# Recognition of a GIY-YIG nuclease by an antibody Fv

The target, a GIY-YIG nuclease family protein from the Bacteroidota/Chlorobiota group: MFSVYILQSESTGTYYVGQTQDVHKRLLRHNAGGSPSTRAARPWTLKYHKEFTTRSEAVKAERYIKRQKSHQFIQKVIEEGLQIVRGSRHPDAIGT

The starting Fv: VH: QVQLVQSGAELKKPGSSVKVSCKASGYTFTDYDMNWVKQAPGQGLEWIGRILPKNGYAHYNQDFKDKATLTVDKSTNTAYMELSSLRSEDTAVYYCARERNLRFADWGQGTLVTVSS VL: DIQMTQSPSTLSASVGDRVTITCKASENISSVLSWYQQKPGKAPKLLIYGASNLHTGVPSRFSGSGSGTDFTLTISSLQPDDFATYYCGQLVSRNPTFGQGTKVEVK

A model of the two together, with the target as the first chain:
Amino acid sequence: MFSVYILQSESTGTYYVGQTQDVHKRLLRHNAGGSPSTRAARPWTLKYHKEFTTRSEAVKAERYIKRQKSHQFIQKVIEEGLQIVRGSRHPDAIGT
Amino acid sequence: QVQLVQSGAELKKPGSSVKVSCKASGYTFTDYDMNWVKQAPGQGLEWIGRILPKNGYAHYNQDFKDKATLTVDKSTNTAYMELSSLRSEDTAVYYCARERNLRFADWGQGTLVTVSS
Amino acid sequence: DIQMTQSPSTLSASVGDRVTITCKASENISSVLSWYQQKPGKAPKLLIYGASNLHTGVPSRFSGSGSGTDFTLTISSLQPDDFATYYCGQLVSRNPTFGQGTKVEVK
Repeated sequence: MFSVYILQSESTGTYYVGQTQDVHKRLLRHNAGGSPSTRAARPWTLKYHKEFTTRSEAVKAERYIKRQKSHQFIQKVIEEGLQIVRGSRHPDAIGT
Repeated sequence: QVQLVQSGAELKKPGSSVKVSCKASGYTFTDYDMNWVKQAPGQGLEWIGRILPKNGYAHYNQDFKDKATLTVDKSTNTAYMELSSLRSEDTAVYYCARERNLRFADWGQGTLVTVSS
Repeated sequence: DIQMTQSPSTLSASVGDRVTITCKASENISSVLSWYQQKPGKAPKLLIYGASNLHTGVPSRFSGSGSGTDFTLTISSLQPDDFATYYCGQLVSRNPTFGQGTKVEVK
């Protein structure tokens, strides 16, 4: 199982998006300072995760969320969940 | 309006099996994981496992790995839990619960399974 | 697995009392904690998620606080409908776990 996850900084309110096989272990690593990209804005709170059966799906979901570059989009994912794009134009935005 | 409707109470003999159903409505069934929780008489809540309805993959509490089997029928929006080789300690109320972003937001009404000789 | 330990196991209270229930996690779970209410013969009902967020339709006399390992559920003025068993639960790890429950009963 592989997960996409979203963290929010308690100090800055900024979001971090990642993927992992173990969200809890990864959260503890971020808060222990084990990743340079998240170290300065500790502590972090887990706001969202979603499991997938393949790493490819989790990486595609991570990339999709990151490409939006939108605080509002991330808040919508946290509230409503990451939904498979049902589109007349792009039926599989996450690669299904 | 989300609803999870479970099958009725079961009285079973030791060594038999039982299959409990959980019919979902009011949301897109494949968008959310379905979880199962055990509550033995007078006891607390114990998580059994979850199933990803989109592909049918299940993750189990190690204590239930050889006891429970989770499946789904996407055509009827129904999740199933089968308990095998029933013993008296399997007597409990079993709940289905829809996982929504780090919480169990919606629960079925529960199914009492009684194992008695 | 992350062990969730509630205190007290049983609490006797009167209508109008301020009730406080605590939940301690054996590992840091950030603020990813939910509280559930259960009455005899009924399914659990979500009250609080994310440690402090009130679930839709839950009365404002319920509140939650905490982060890391120590969490609190508070009922500001206990009502007759609030006599029940309360559970904390976490879904941050791969195996969700619940506290053992706190029964709030009539004094």

The site centered on the target strand from Trp44 to Phe52. VL faced the helix bearing His24, Leu27 and Leu28, while VH reached Met1, Thr53 and the stretch from Ile78 to Gly81. Binder residues are labeled VH or VL and numbered sequentially along each chain; unlabeled residues are the target's.

All structures and binding outcomes here came from computer prediction, not measurement. Each mutant was built from and compared with the reference, the best design up to that point.

## CDR-L3 and the central strand

The first mutant combined VL Leu91Ser and VL Pro96Gly in CDR-L3. The leucine had grazed His49, and the proline had no lasting target contact. The pair was predicted to bind far more weakly, with no reliable placement on the target. Losing bulk and rigidity together may have loosened the loop.

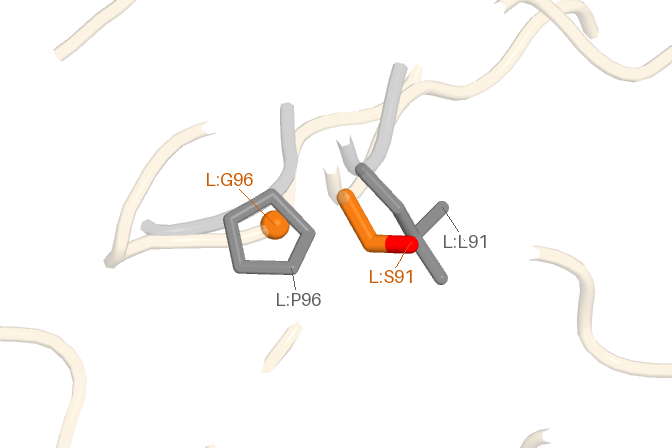
VL Leu91Ser and Pro96Gly, with old side chains gray and new ones orange; target residues, blue in the close-ups, lie too far away to appear here. Dashes in these pictures mark polar contacts in a single prediction; some don't hold up in repeat predictions, and the text doesn't count them.

VH Arg50Ser replaced a CDR-H2 arginine that formed a salt bridge with Glu51. The predicted effect was strongly negative, and the binding mode became uncertain. Serine probably left Glu51 without a partner to offset the nearby negative charge of VH Asp33.

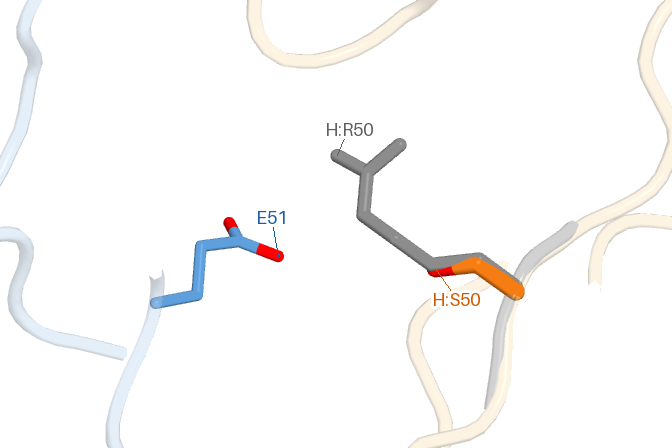
VH Arg50Ser beside Glu51, with the mutant laid onto the reference's pose.

VL Arg94Trp altered a CDR-L3 residue that only brushed Gln21 and Asp22. It was computed to be highly unfavorable and gave no dependable complex. Such light contacts explain little, though a bulky, neutral indole may have suited this polar edge poorly.

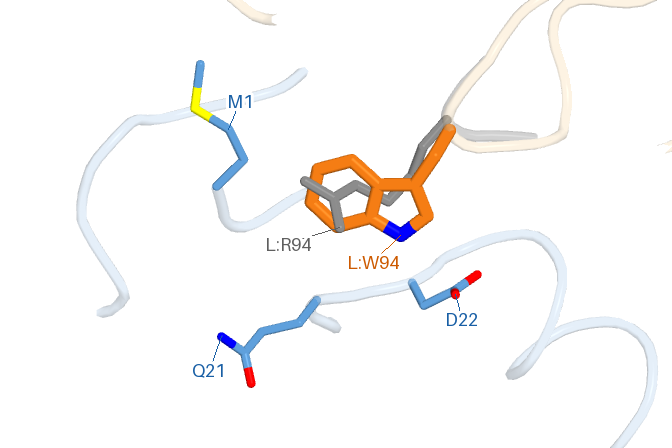
VL Arg94Trp near Met1, Gln21 and Asp22, with the mutant laid onto the reference's pose.

In CDR-H3, VH Leu102Arg changed the side chain lying against Leu46, Lys47 and His49. This was predicted to diminish binding sharply, and no convincing arrangement emerged. Arginine likely disrupted nonpolar packing while bringing a positive charge close to Lys47.

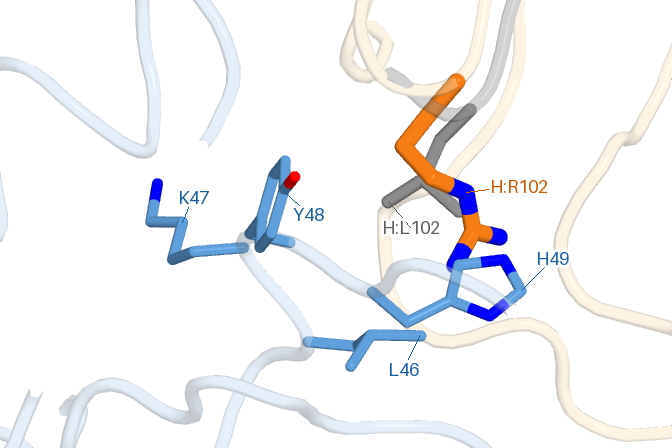
VH Leu102Arg against the strand from Leu46 to His49.

## The heavy-chain flanks

VH Leu52Val, VH Tyr57Lys and VH Arg100Phe came together. In CDR-H2, the leucine had rested on Met1 and the tyrosine on Met1 and Thr53; in CDR-H3, the arginine had hydrogen-bonded to the Glu79 backbone. The mutant was predicted to bind much worse and could not be placed with confidence. Three contacts were disturbed at once, so no single mutation could be blamed.

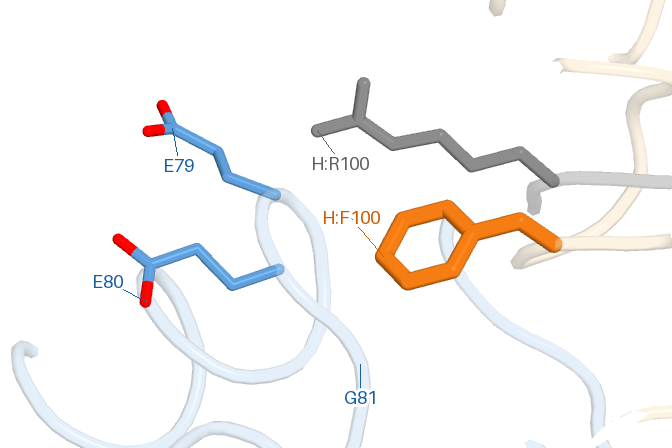
VH Arg100Phe near Glu79, Glu80 and Gly81.

VH Tyr57Arg alone replaced the ring covering Met1 and Thr53. Its predicted effect was negative, again without a trustworthy pose. A flexible, charged chain was presumably a poor substitute for a flat aromatic surface.

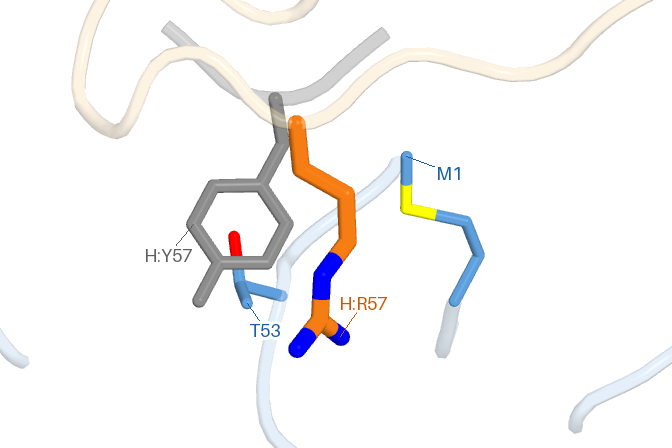
VH Tyr57Arg beside Met1 and Thr53.

## CDR-L1 and CDR-H3

VL Ser31Lys lengthened a CDR-L1 residue that had scarcely reached Thr45. The mutant was predicted to bind more tightly and became the reference. The lysine formed a salt bridge with Glu10, apparently reaching a charge that serine could not use.

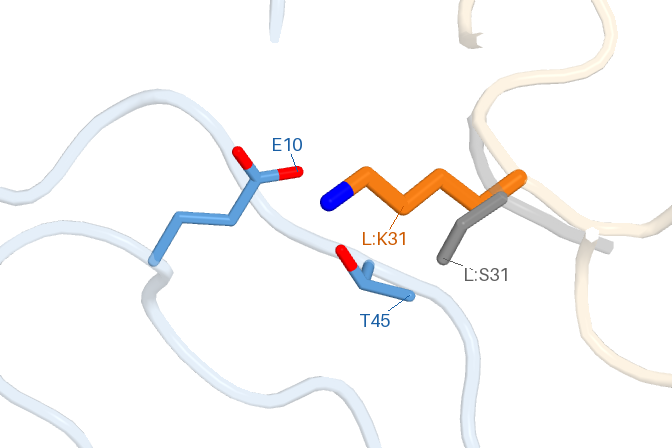
VL Ser31Lys with Glu10 and Thr45.

VH Asn101Ser was paired with VL Ser30Tyr. The asparagine had packed against Tyr48 and hydrogen-bonded to the backbones of Lys47 and Ile78; the serine had touched Leu27 and bonded to the Trp44 backbone. The combination was computed to be favorable and was carried forward. VH Ser101 lay against Tyr48 and Ile78 and bonded to the backbones of Val77, Ile78 and Gly81, while VL Tyr30 covered Leu27 and Thr45. Salt bridges also appeared from VH Asp33 to Lys50 and VH Lys54 to Glu57, although some packing was lost elsewhere. The smaller residue may have let VH settle differently, but neither mutation was tested alone.

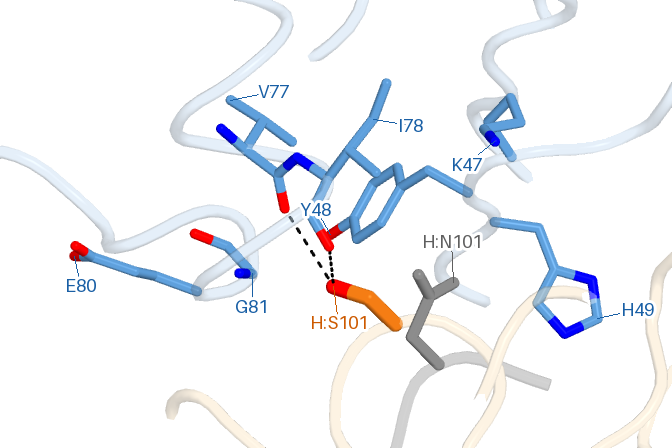
VH Asn101Ser among Lys47, Tyr48, His49, Val77, Ile78, Glu80 and Gly81.

The next mutant carried VH Glu99Lys, VL Tyr30Glu and VL Val92Ile. The glutamate had skimmed His49, the tyrosine had lain on Leu27 and Thr45, and the valine had lightly touched His24 and His49. Together they were predicted to boost binding, giving a new reference. VL Glu30 packed on Leu27 and Leu28 and hydrogen-bonded to Asn31, and VL Ile92 settled on Val23 and His24. VH Lys99 still made little contact; VH Leu52 engaged Met1 and Phe52, and the bridge to Lys50 disappeared. A closer fit to the helix and less negative charge near Glu51 were both plausible contributors.

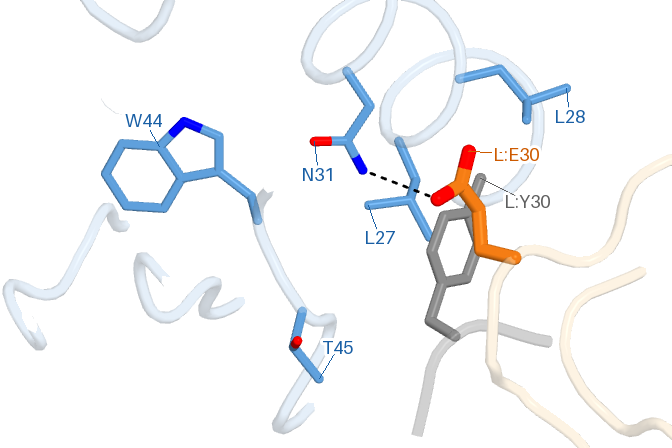
VL Tyr30Glu with Leu27, Leu28, Asn31, Trp44 and Thr45.

## The helix around His24

VL Glu30Asp and VL Ile92Val each removed one carbon, from the residues touching Leu27, Leu28 and Asn31 and touching Val23 and His24, respectively. This mutant was predicted to bind worse. The aspartate kept Leu27 and bonded to the Leu46 backbone, but lost Leu28 and Asn31 and sat near the like charge of Glu10. The valine reached only His24. Side-chain length seemed to matter at one or both positions.

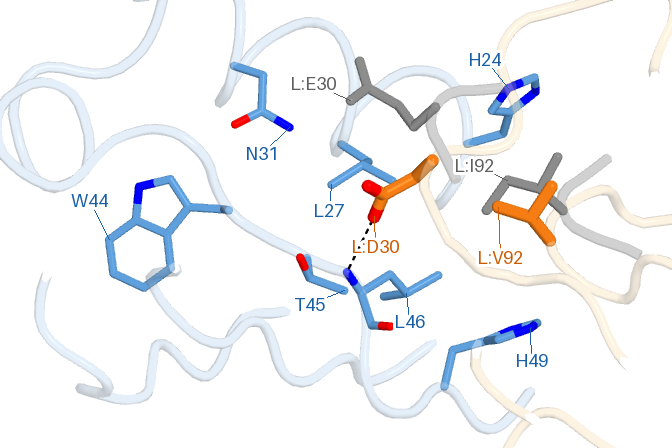
VL Glu30Asp and Ile92Val near His24, Leu27, Asn31, Leu46 and His49.

VL Ile92Lys put a charge in place of the branched group on Val23 and His24. The predicted effect was large and negative. Lysine retained only His24, and VL Asn28 lost its hold on His24 and Leu28. An amino group was probably costly on this partly nonpolar patch.

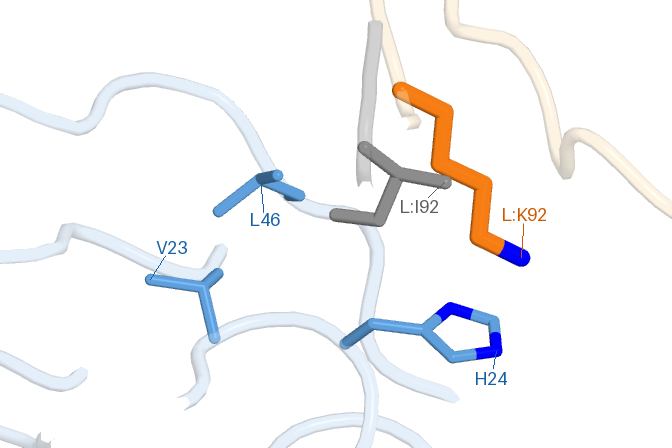
VL Ile92Lys with Val23, His24 and Leu46.

VL Ile92Tyr offered Val23 and His24 an aromatic ring instead. It was predicted to bind far more weakly. The tyrosine packed on His24 and bonded to it through its backbone, but Val23 was uncovered, VL Asn28 lost its hydrogen bond, and VH Leu52 left Met1 and Phe52. The ring's bulk may have shifted the whole Fv.

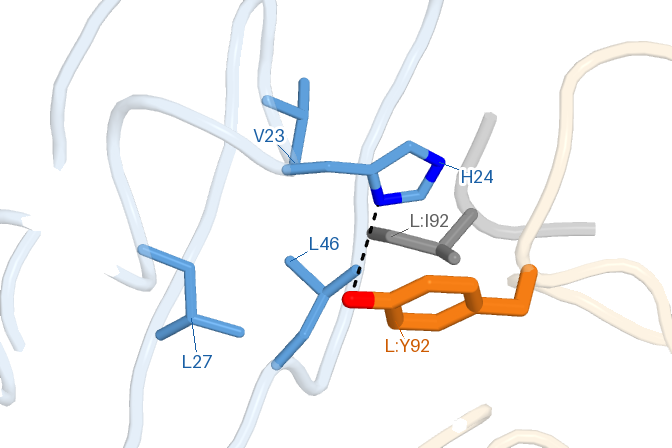
VL Ile92Tyr with Val23, His24, Leu27 and Leu46.

## Thr53 and the two sides of the strand

VH Asn55Tyr replaced a CDR-H2 residue that packed against and hydrogen-bonded to Thr53. Predicted binding was essentially unchanged, and the reference stood. Tyrosine still touched Thr53 and added packing and a hydrogen bond with Glu57, but the bond to Thr53 and the VH Leu52 contact with Phe52 were lost. The exchanges appeared to cancel.

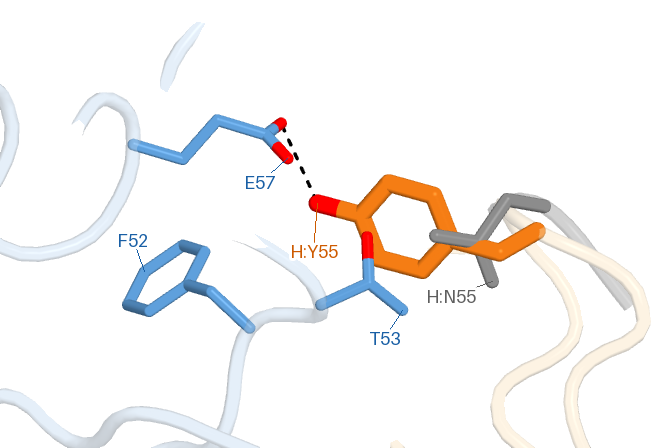
VH Asn55Tyr near Phe52, Thr53 and Glu57.

VH Lys99His accompanied VL Glu30Met. The lysine had hardly touched His49, whereas the glutamate had engaged Leu27, Leu28 and Asn31. The pair was computed to be unfavorable. Histidine now packed on His49, and methionine kept both leucines but made no bond to Asn31. That missing bond or the lost positive charge could have been responsible.

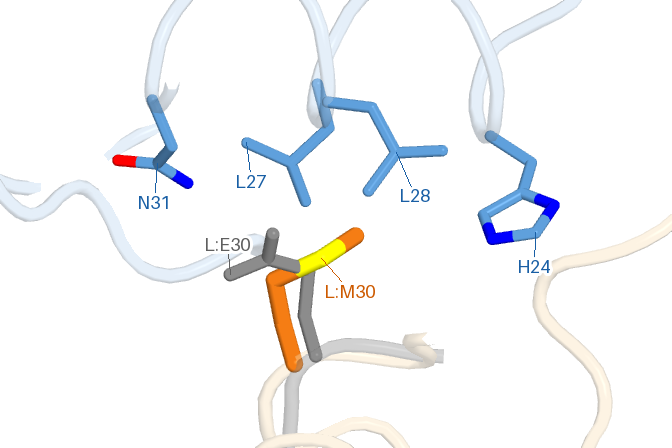
VL Glu30Met with His24, Leu27, Leu28 and Asn31.

VH Tyr32His changed a CDR-H1 residue bonded to the Glu80 backbone, and VL Ile92Pro changed the one on Val23 and His24. They were predicted to diminish binding greatly. Histidine merely brushed Glu80 and Gly81, and proline only grazed Leu46 and His49. Both were probably too short to keep the old contacts, and proline may also have distorted CDR-L3.

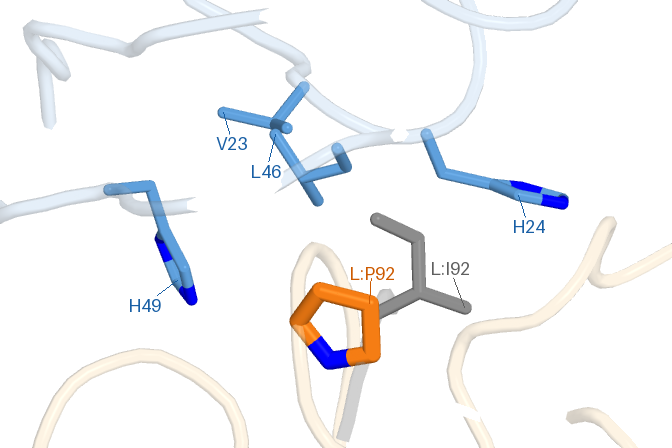
VL Ile92Pro with Val23, His24, Leu46 and His49.

Another mutant joined VH Leu52Asn, VL His55Glu and VL Ile92Leu. The leucine had covered Met1 and Phe52, the CDR-L2 histidine had no steady partner, and the isoleucine had lain on Val23 and His24. It was predicted to bind more weakly. VL Leu92 kept both contacts and added Leu27, VL Arg94 gained a bridge to Glu51, and VL Glu55 remained unengaged. VH Asn52, however, only skimmed Thr53, making lost nonpolar packing the likeliest, though unisolated, cause.

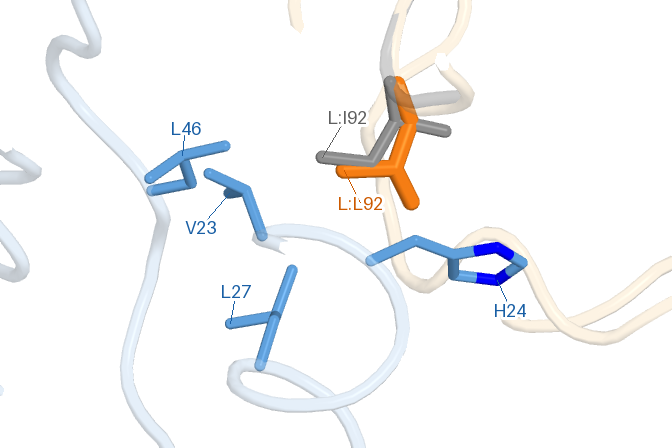
VL Ile92Leu with Val23, His24, Leu27 and Leu46.

## The turn at Glu80

VH Arg100Phe returned on its own, removing the hydrogen bond to the Glu79 backbone. The predicted effect was positive, and the mutant became the reference. The ring lay on Glu80 and Gly81, and VH Lys99 formed a salt bridge with Glu51. Glycine, lacking a side chain, probably offered the ring a flat surface. The earlier triple mutant's loss therefore likely reflected its CDR-H2 mutations or its different background.

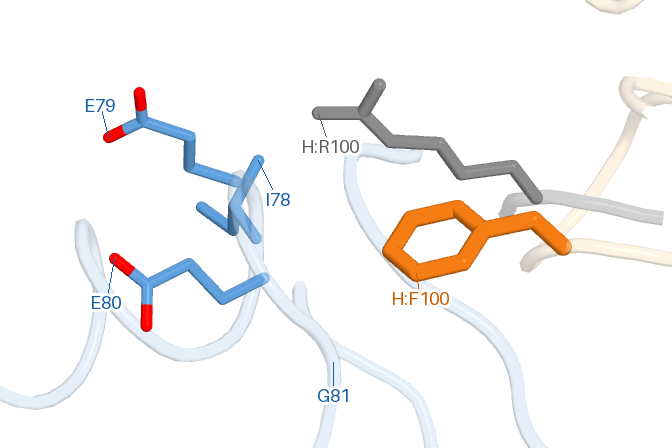
VH Arg100Phe with Ile78, Glu79, Glu80 and Gly81.

## The assembled interface

That mutant was the best overall and was predicted to bind far better than the starting Fv, in a confidently modelled complex. It carried VH Glu99Lys, Arg100Phe and Asn101Ser, and VL Ser30Glu, Ser31Lys and Val92Ile.

The final Fv: VH: QVQLVQSGAELKKPGSSVKVSCKASGYTFTDYDMNWVKQAPGQGLEWIGRILPKNGYAHYNQDFKDKATLTVDKSTNTAYMELSSLRSEDTAVYYCARKFSLRFADWGQGTLVTVSS VL: DIQMTQSPSTLSASVGDRVTITCKASENIEKVLSWYQQKPGKAPKLLIYGASNLHTGVPSRFSGSGSGTDFTLTISSLQPDDFATYYCGQLISRNPTFGQGTKVEVK

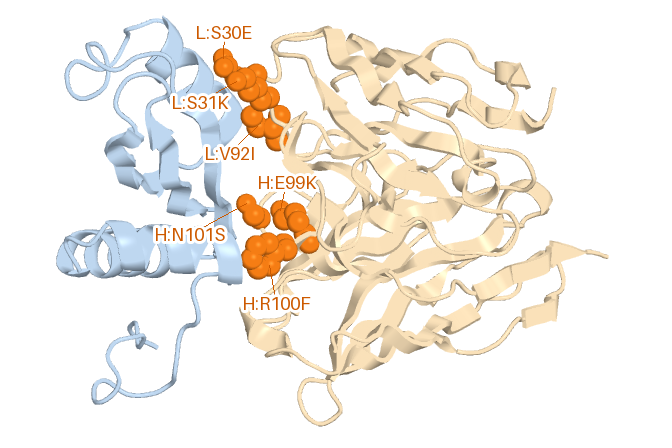
The final complex, with the target pale blue, the binder pale orange and side chains differing from the start as orange spheres.

The predictions favored positive charges facing the target's glutamates: VH Arg50 at Glu51 and VL Lys31 at Glu10, with VH Lys99 and VH Lys54 also pairing with Glu51 and Glu57. They favored uncharged packing from VH Leu102 on the central strand, VH Leu52 and VH Tyr57 around Met1, and VH Phe100 on Glu80 and Gly81. The best design also had a medium-sized aliphatic residue at VL 92 against His24, a glutamate at VL 30 long enough to reach Asn31, and a small polar residue at VH 101, although these arrived in combinations.

The predictions disfavored arginine at VH 57 or VH 102, lysine or tyrosine at VL 92, tryptophan at VL 94, removal of VH Arg50, and trimming VL Leu91 and VL Pro96 together.